The target is a contractile injection system protein of the VgrG/Pvc8 family from Delftia acidovorans, possibly a single domain of it, and the binder is a nanobody.

Target sequence: MTRRVTIHTPLGEQLHFRELRGQENISQLFSLDVEMLSESESIDPKALLGKNPTIEIETQGGGRRFIDGIVTRFGMQGQDHRHYAYKARLSPW

Starting design: QVQLQESGGGLVQAGGSLRLSCAASGNSDDGYYMGWYRQAPGKEREFVAAINRRGNTDYADSVKGRFTISRDNAKNTVYLQMNSLKPEDTAVYYCASYSSRYWGQGTQVTVSS

In silico complex, binder last:
Amino acid sequence: MTRRVTIHTPLGEQLHFRELRGQENISQLFSLDVEMLSESESIDPKALLGKNPTIEIETQGGGRRFIDGIVTRFGMQGQDHRHYAYKARLSPW
Amino acid sequence: QVQLQESGGGLVQAGGSLRLSCAASGNSDDGYYMGWYRQAPGKEREFVAAINRRGNTDYADSVKGRFTISRDNAKNTVYLQMNSLKPEDTAVYYCASYSSRYWGQGTQVTVSS
Repeated sequence: MTRRVTIHTPLGEQLHFRELRGQENISQLFSLDVEMLSESESIDPKALLGKNPTIEIETQGGGRRFIDGIVTRFGMQGQDHRHYAYKARLSPW
Repeated sequence: QVQLQESGGGLVQAGGSLRLSCAASGNSDDGYYMGWYRQAPGKEREFVAAINRRGNTDYADSVKGRFTISRDNAKNTVYLQMNSLKPEDTAVYYCASYSSRYWGQGTQVTVSS
């Protein structure tokens, strides 16, 4: 069973969703940590801080779930050869 | 699959206004993140403005206070109202959906000094 997850941000295809941690079965008051991958080592945090990305989750049966939040933290976590890992903290508002 | 059609570009004098439209067809997801990007000759494509499914908006610093993004969900159309235009706003403007996975053909905006 394949489940696709996409994050929509102002940086478009420069950031690709990798992992969502912390609140997959959430109450509305918890923050979320999102790991993303990029080929760029030099993403300016101002491009995402304070912005309103949307996480799109494909569900069984072809439906979709959306999680909206405000980026309160953003930074690079590390490198894996050709990819740089970035982490964002999203507040649900 | 999503098809995006931009319109509203043109030639305008500095200080003038234009309104760009982006009609989406084939798109079944009313909640998707939609936005505008632009590319001037010899430069990388840059973010301009975006609107999410709840109507929250994001803007590049260079256009804040001058540009306004909005959406008409009944028409599946996103608009970019551009006021107080400057020569440095000259570019091809692209509508985009799904983290810029789908792009329109672009519409030229030229601001003469």

Numbering runs sequentially along each chain, without an antibody scheme. All structures and binding changes here are computed, and none has been checked by measurement.

The nanobody's CDR1 rests on the target's strands, Tyr32 against Glu56, Arg64 and Phe66, and Tyr33 against His8 and Thr9. Framework residues Tyr37 and Phe47 meet the target's loop at Pro10. In CDR2, Arg53 and Arg54 form salt bridges with target Asp68, while Asn56 and Asp58 lie against target Asn52. CDR3 reaches target His8 through Tyr98 and Ser99.

## Mutant 1: positions 33 and 98

Tyr33→His/Tyr98→Ser seemingly lowers predicted affinity relative to the starting design. Both tyrosines lie against target His8, and with smaller side chains no reliable binding pose emerges. Lost aromatic packing is a plausible cause, but the effects of the two mutations cannot be separated.

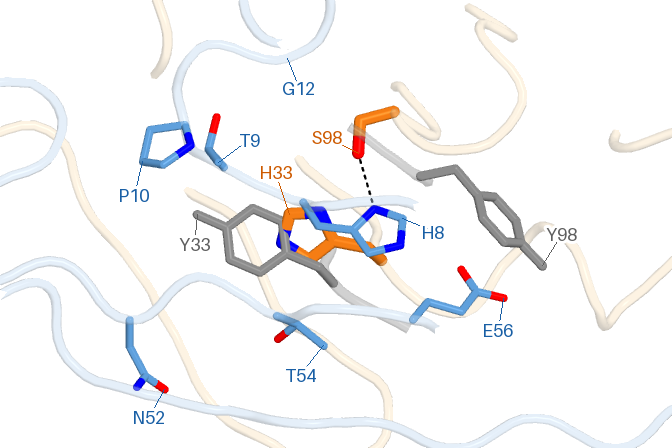
Tyr33→His/Tyr98→Ser near target His8, Thr9 and Glu56, with old side chains gray, new ones orange and target residues blue. Each close-up shows one of several predicted models, with close polar atoms joined by dashes; a bond that most other predictions lack is treated as absent in the text.

## Mutant 2: position 98

Assuming the binder acquires Tyr98→Arg, the complex is expected to be more stable. The CDR3 tyrosine packs against target His8 and hydrogen-bonds to Arg64. Arginine keeps the packing and adds a salt bridge to Glu56, which may outweigh its closeness to the positive Arg64. Binder Tyr32 also moves its hydrogen bond from Arg64 to His8. This becomes the working design.

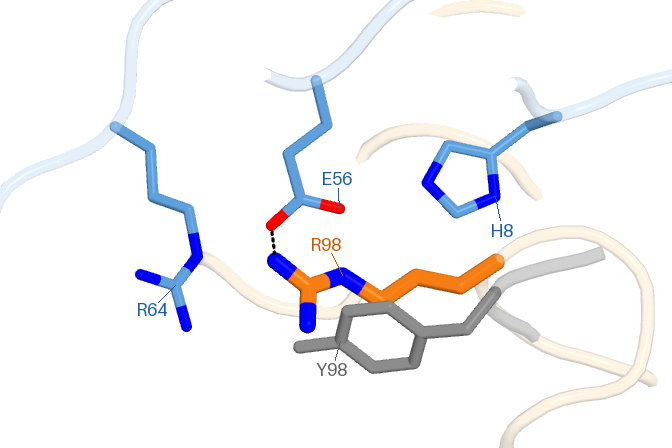
Tyr98→Arg with target His8, Glu56 and Arg64.

## Mutant 3: position 58

The Asp58→Ala mutant is predicted to bind far less strongly and is set aside. The CDR2 aspartate lies against target Lys51 and hydrogen-bonds to the backbone and side chain of Asn52. A methyl group cannot supply those bonds, which may be why the modelled pose becomes uncertain.

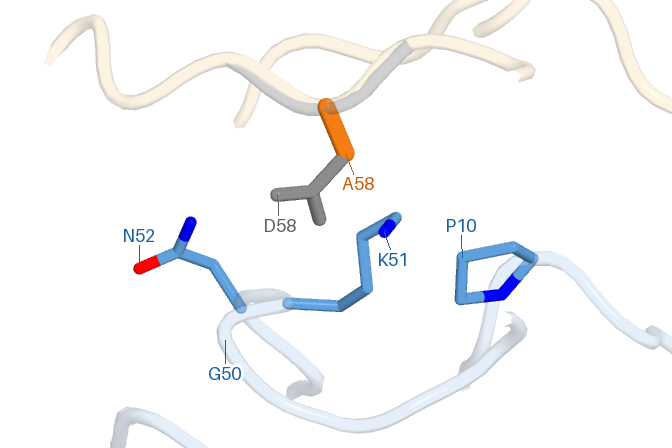
Asp58→Ala, overlaid on the earlier pose, with target Lys51 and Asn52.

## Mutant 4: position 99

With Ser99→Tyr, computed affinity falls far below that of the working design. The CDR3 serine hydrogen-bonds to target His8 and sits close against Gly12. Tyrosine yields no dependable pose, perhaps because its ring is too large for that space. Serine stays.

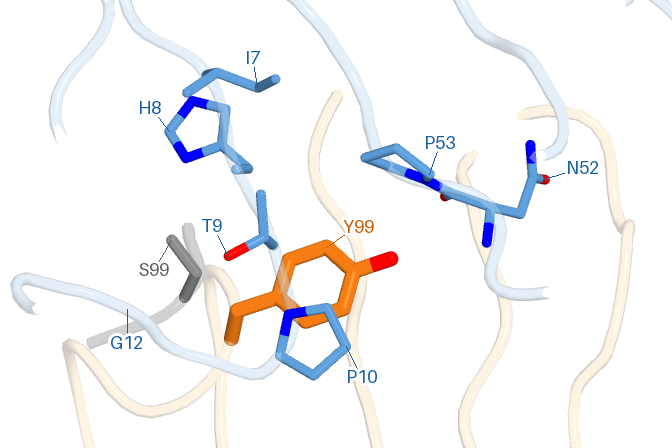
Ser99→Tyr with target His8, Pro10 and Gly12.

## Mutant 5: position 29

Asp29→Glu should make the modelled complex more stable. In CDR1, the aspartate has no lasting contact with the target, whereas glutamate packs against Arg64 and Phe66 and forms a salt bridge with Arg64. The extra methylene seems to help the charge reach its partner in this version of the loop. The mutation is kept.

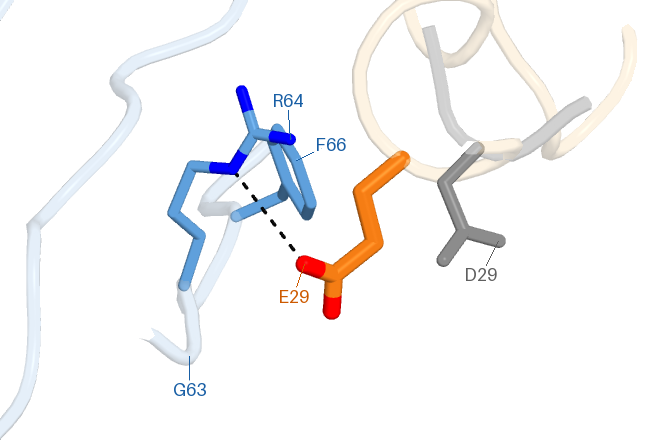
Asp29→Glu with target Gly63, Arg64 and Phe66.

## Mutant 6: position 33

The Tyr33→Lys mutant probably binds much more weakly, according to the prediction, and is dropped. A flexible, charged chain replaces the ring resting on target His8 and Thr9, and no convincing pose remains. This patch appears to prefer a broad, neutral surface.

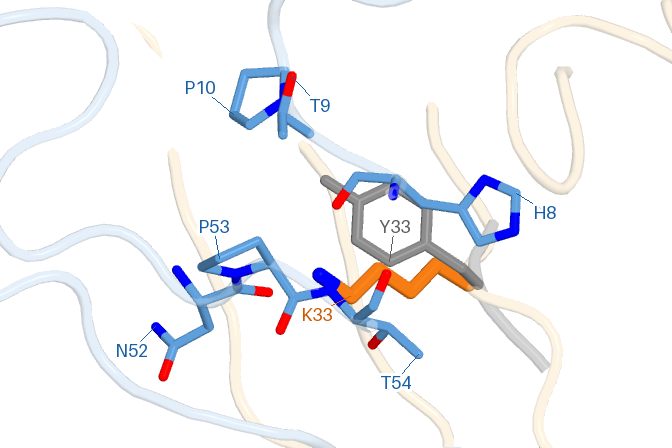
Tyr33→Lys, overlaid on the earlier pose, with target His8, Thr9 and Pro10.

## Mutant 7: positions 54 and 98

Arg54→His/Arg98→Tyr gives a far lower predicted affinity. Histidine gives up the salt bridge to target Asp68 and hardly reaches that residue. Tyrosine still packs against His8 but loses the backbone hydrogen bond there and the salt bridge to Glu56. Mutant 2 suggests that position 98 contributes, but the share due to position 54 is unknown. Both arginines stay.

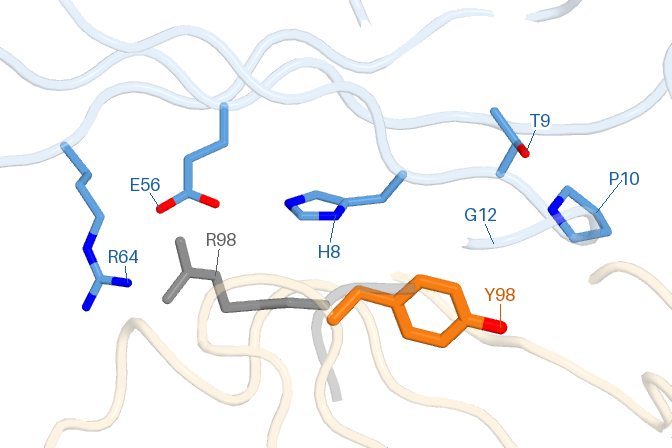
Arg98→Tyr with target His8, Glu56 and Arg64.

## Mutant 8: positions 28 and 31

If the binder takes on Ser28→Asp/Gly31→Leu, the computed complex gains stability. Neither CDR1 position touches the target consistently, before or after, although binder Glu29 gains a hydrogen bond to the backbone of Arg64. The pair may reshape the loop, but direct contacts do not explain the gain, and neither mutation can be credited alone. Both join the working design.

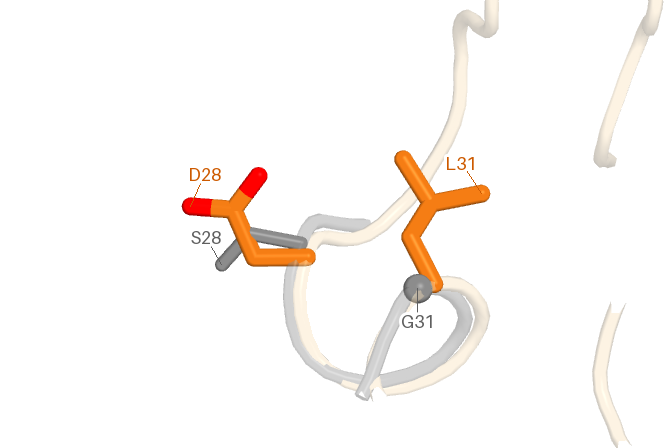
Ser28→Asp/Gly31→Leu, with no target residue close enough to be drawn.

## Mutant 9: position 29

The Glu29→Asp mutant is expected to bind about as strongly as the working design. Aspartate loses the hydrogen bond to the backbone of target Arg64, but now keeps the salt bridge and the packing against Arg64 and Phe66. With its neighbors changed, the loop can apparently deliver either acid. Glutamate is retained.

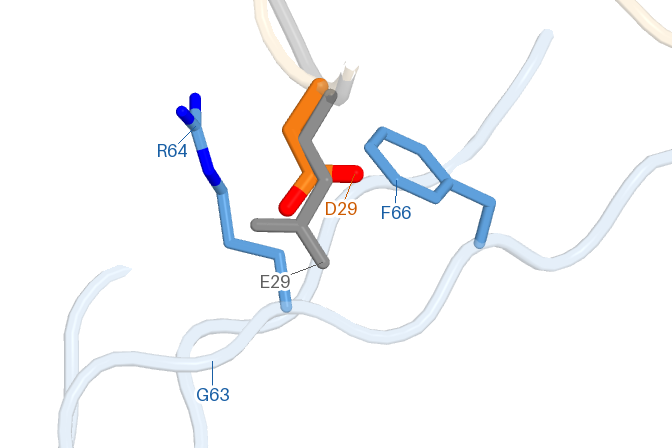
Glu29→Asp with target Gly63, Arg64 and Phe66.

## Mutant 10: position 56

Predicted affinity drops sharply with Asn56→Lys. Like the CDR2 asparagine, lysine packs against target Asn52, and it also reaches Trp93. The contacts offer no clear explanation, though added bulk or positive charge may be poorly accommodated. The mutation is discarded.

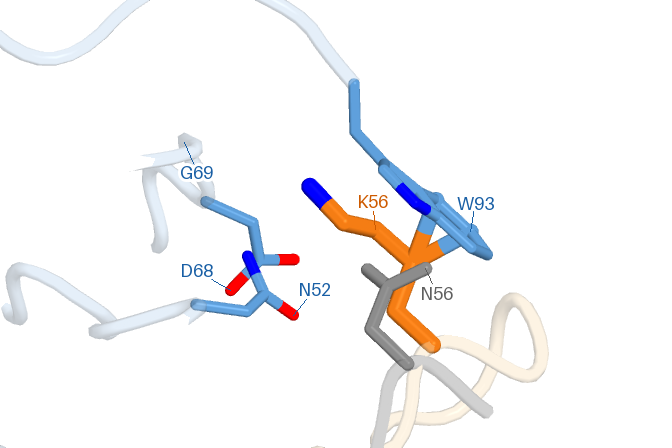
Asn56→Lys with target Asn52, Asp68 and Trp93.

## Mutant 11: position 33

Given Tyr33→Gly, the complex is predicted to be much less stable. Glycine leaves no side chain to cover target His8 and Thr9, and the binder finds no reliable pose. Since no new charge is involved, the result suggests that the ring itself matters. Tyrosine remains.

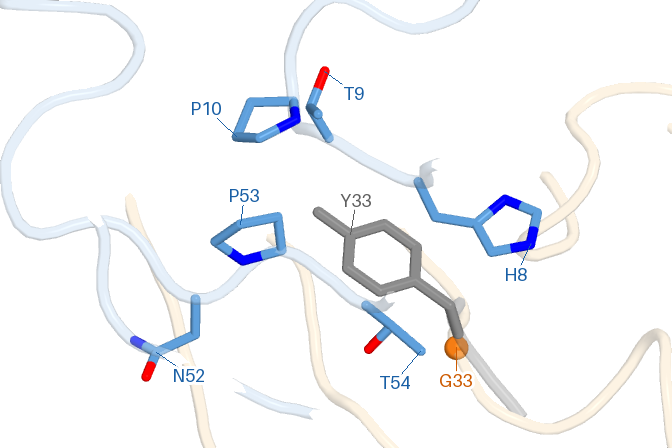
Tyr33→Gly, overlaid on the earlier pose, with target His8, Thr9 and Pro10.

## Mutant 12: position 56

The Asn56→Gly mutant binds about as strongly in the model. Glycine only grazes target Asn52, and binder Thr57 and Asp58 each lose a hydrogen bond to that residue. These contacts seem dispensable, so lysine's penalty more likely comes from what it adds. The working design is unchanged.

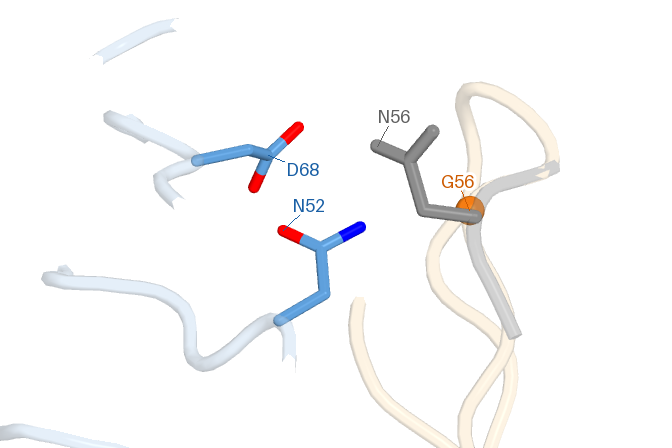
Asn56→Gly with target Asn52 and Asp68.

## Mutant 13: position 52

Asn52→His in the binder leaves computed affinity roughly the same. The CDR2 asparagine only brushes target Thr54 and Asp68. Histidine packs against both and hydrogen-bonds to Asp68 and to the backbone of the target's own Asn52. However, binder Thr57 and Asp58 each lose a bond to that asparagine, so the new contacts may simply substitute for old ones. The mutation is not adopted.

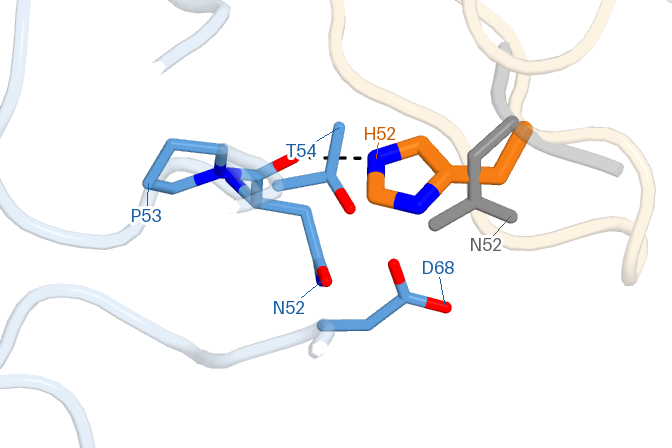
Binder Asn52→His with target Asn52, Thr54 and Asp68.

## Mutant 14: position 98

With Arg98→Leu, the complex should be about as stable as before in the model. Leucine packs against target His8 and hydrogen-bonds to it through the backbone, but cannot pair with Glu56. Binder Arg101 takes over that salt bridge, along with the proximity to Arg64, and Ser100 gains a hydrogen bond to Glu13. This compensation may explain the tolerance. Arg98 stays.

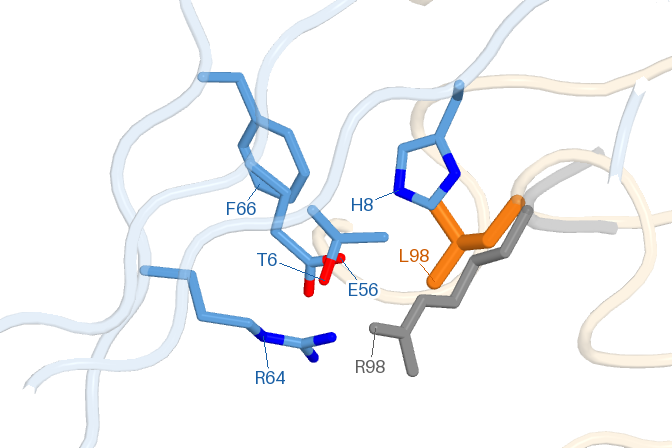
Arg98→Leu with target His8, Glu56 and Arg64.

## Mutant 15: position 100

The Ser100→Gly mutant is predicted to bind more strongly. It gives up a CDR3 hydrogen bond to the backbone of target Glu13, and binder Ser99 loses one to the backbone of Thr9. In exchange, Arg98 gains a backbone hydrogen bond to His8 and Glu29 packs against Gly63. Glycine's flexibility may let the loop settle more comfortably. The mutation is carried forward.

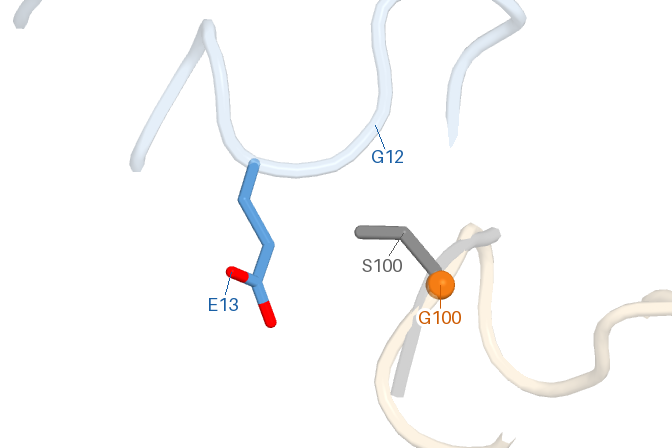
Ser100→Gly with target Gly12 and Glu13.

## Mutant 16: positions 56 and 58

Asn56→Phe/Asp58→Glu has a much lower computed affinity than the working design. Phenylalanine leaves target Asn52 for Asp68 and Trp93. Glutamate keeps the packing and the bond to the Asn52 backbone, losing only the side-chain bond, a loss tolerated in mutants 12 and 13. Bulk at 56 or extra length at 58 could be responsible, and neither is kept.

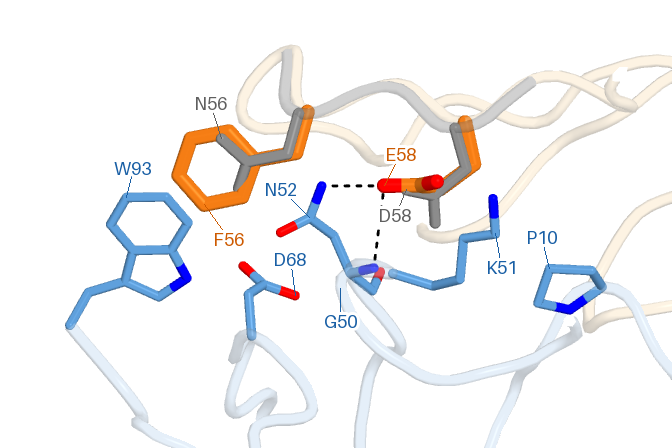
Asn56→Phe/Asp58→Glu with target Lys51, Asn52, Asp68 and Trp93.

## Mutant 17: position 58

Should the binder acquire Asp58→Gly, the predicted complex becomes far less stable. The packing against target Lys51 and the hydrogen bonds to Asn52 disappear, including the one from neighboring Thr57. As with alanine, removing the carboxylate seems to release this edge of the interface. Aspartate stays.

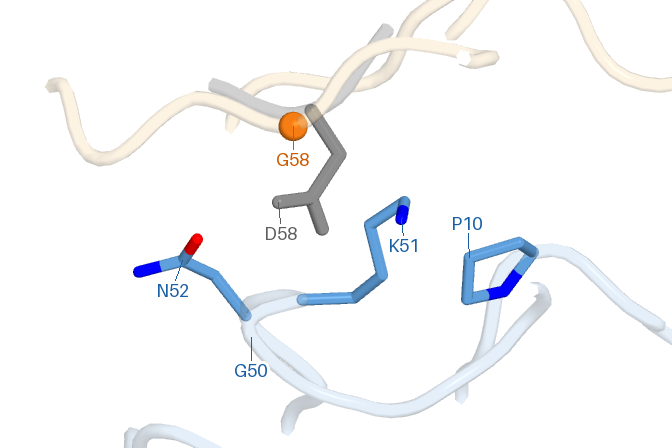
Asp58→Gly with target Lys51 and Asn52.

## The resulting design and the target's preferences

The best design overall is mutant 15, carrying Ser28→Asp/Asp29→Glu/Gly31→Leu/Tyr98→Arg/Ser100→Gly. It is predicted to bind far better than the starting design, with a confidently modelled interface.

Final sequence: QVQLQESGGGLVQAGGSLRLSCAASGNDEDLYYMGWYRQAPGKEREFVAAINRRGNTDYADSVKGRFTISRDNAKNTVYLQMNSLKPEDTAVYYCASRSGRYWGQGTQVTVSS

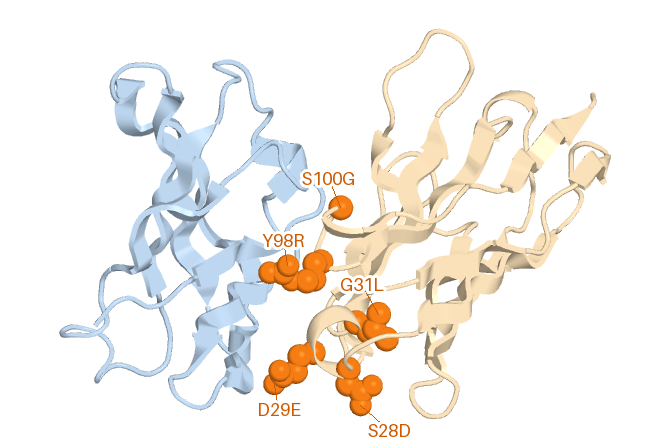
The whole final complex, with the target pale blue, the binder pale orange and side chains that differ from the start as orange spheres.

The predictions favor a binder that keeps Tyr33 over target His8 and Thr9, a small hydrogen-bonding Ser99 beside His8, and Asp58 against Lys51 and Asn52. Framework Tyr37 and Phe47 meet Pro10 in the final model but are untested.

They also favor complementary charge across the target's strands. Arg64 suits an acid at binder position 29, with either length serving once Asp28 and Leu31 are present, and it also pairs with binder Asp30. Glu56 suits a CDR3 arginine, at 98 or, when leucine sits there, at 101. Asp68 pairs with binder Arg54, whose contribution is not isolated. Glycine at 100 and the Asp28/Leu31 pair appear to help indirectly.

The models argue against removing the ring at 33, stripping the carboxylate from 58, or putting a bulky residue at 99. Position 56 is best left as asparagine or glycine, since both mutants with a larger side chain there are predicted to bind much more weakly, despite reaching more of the target.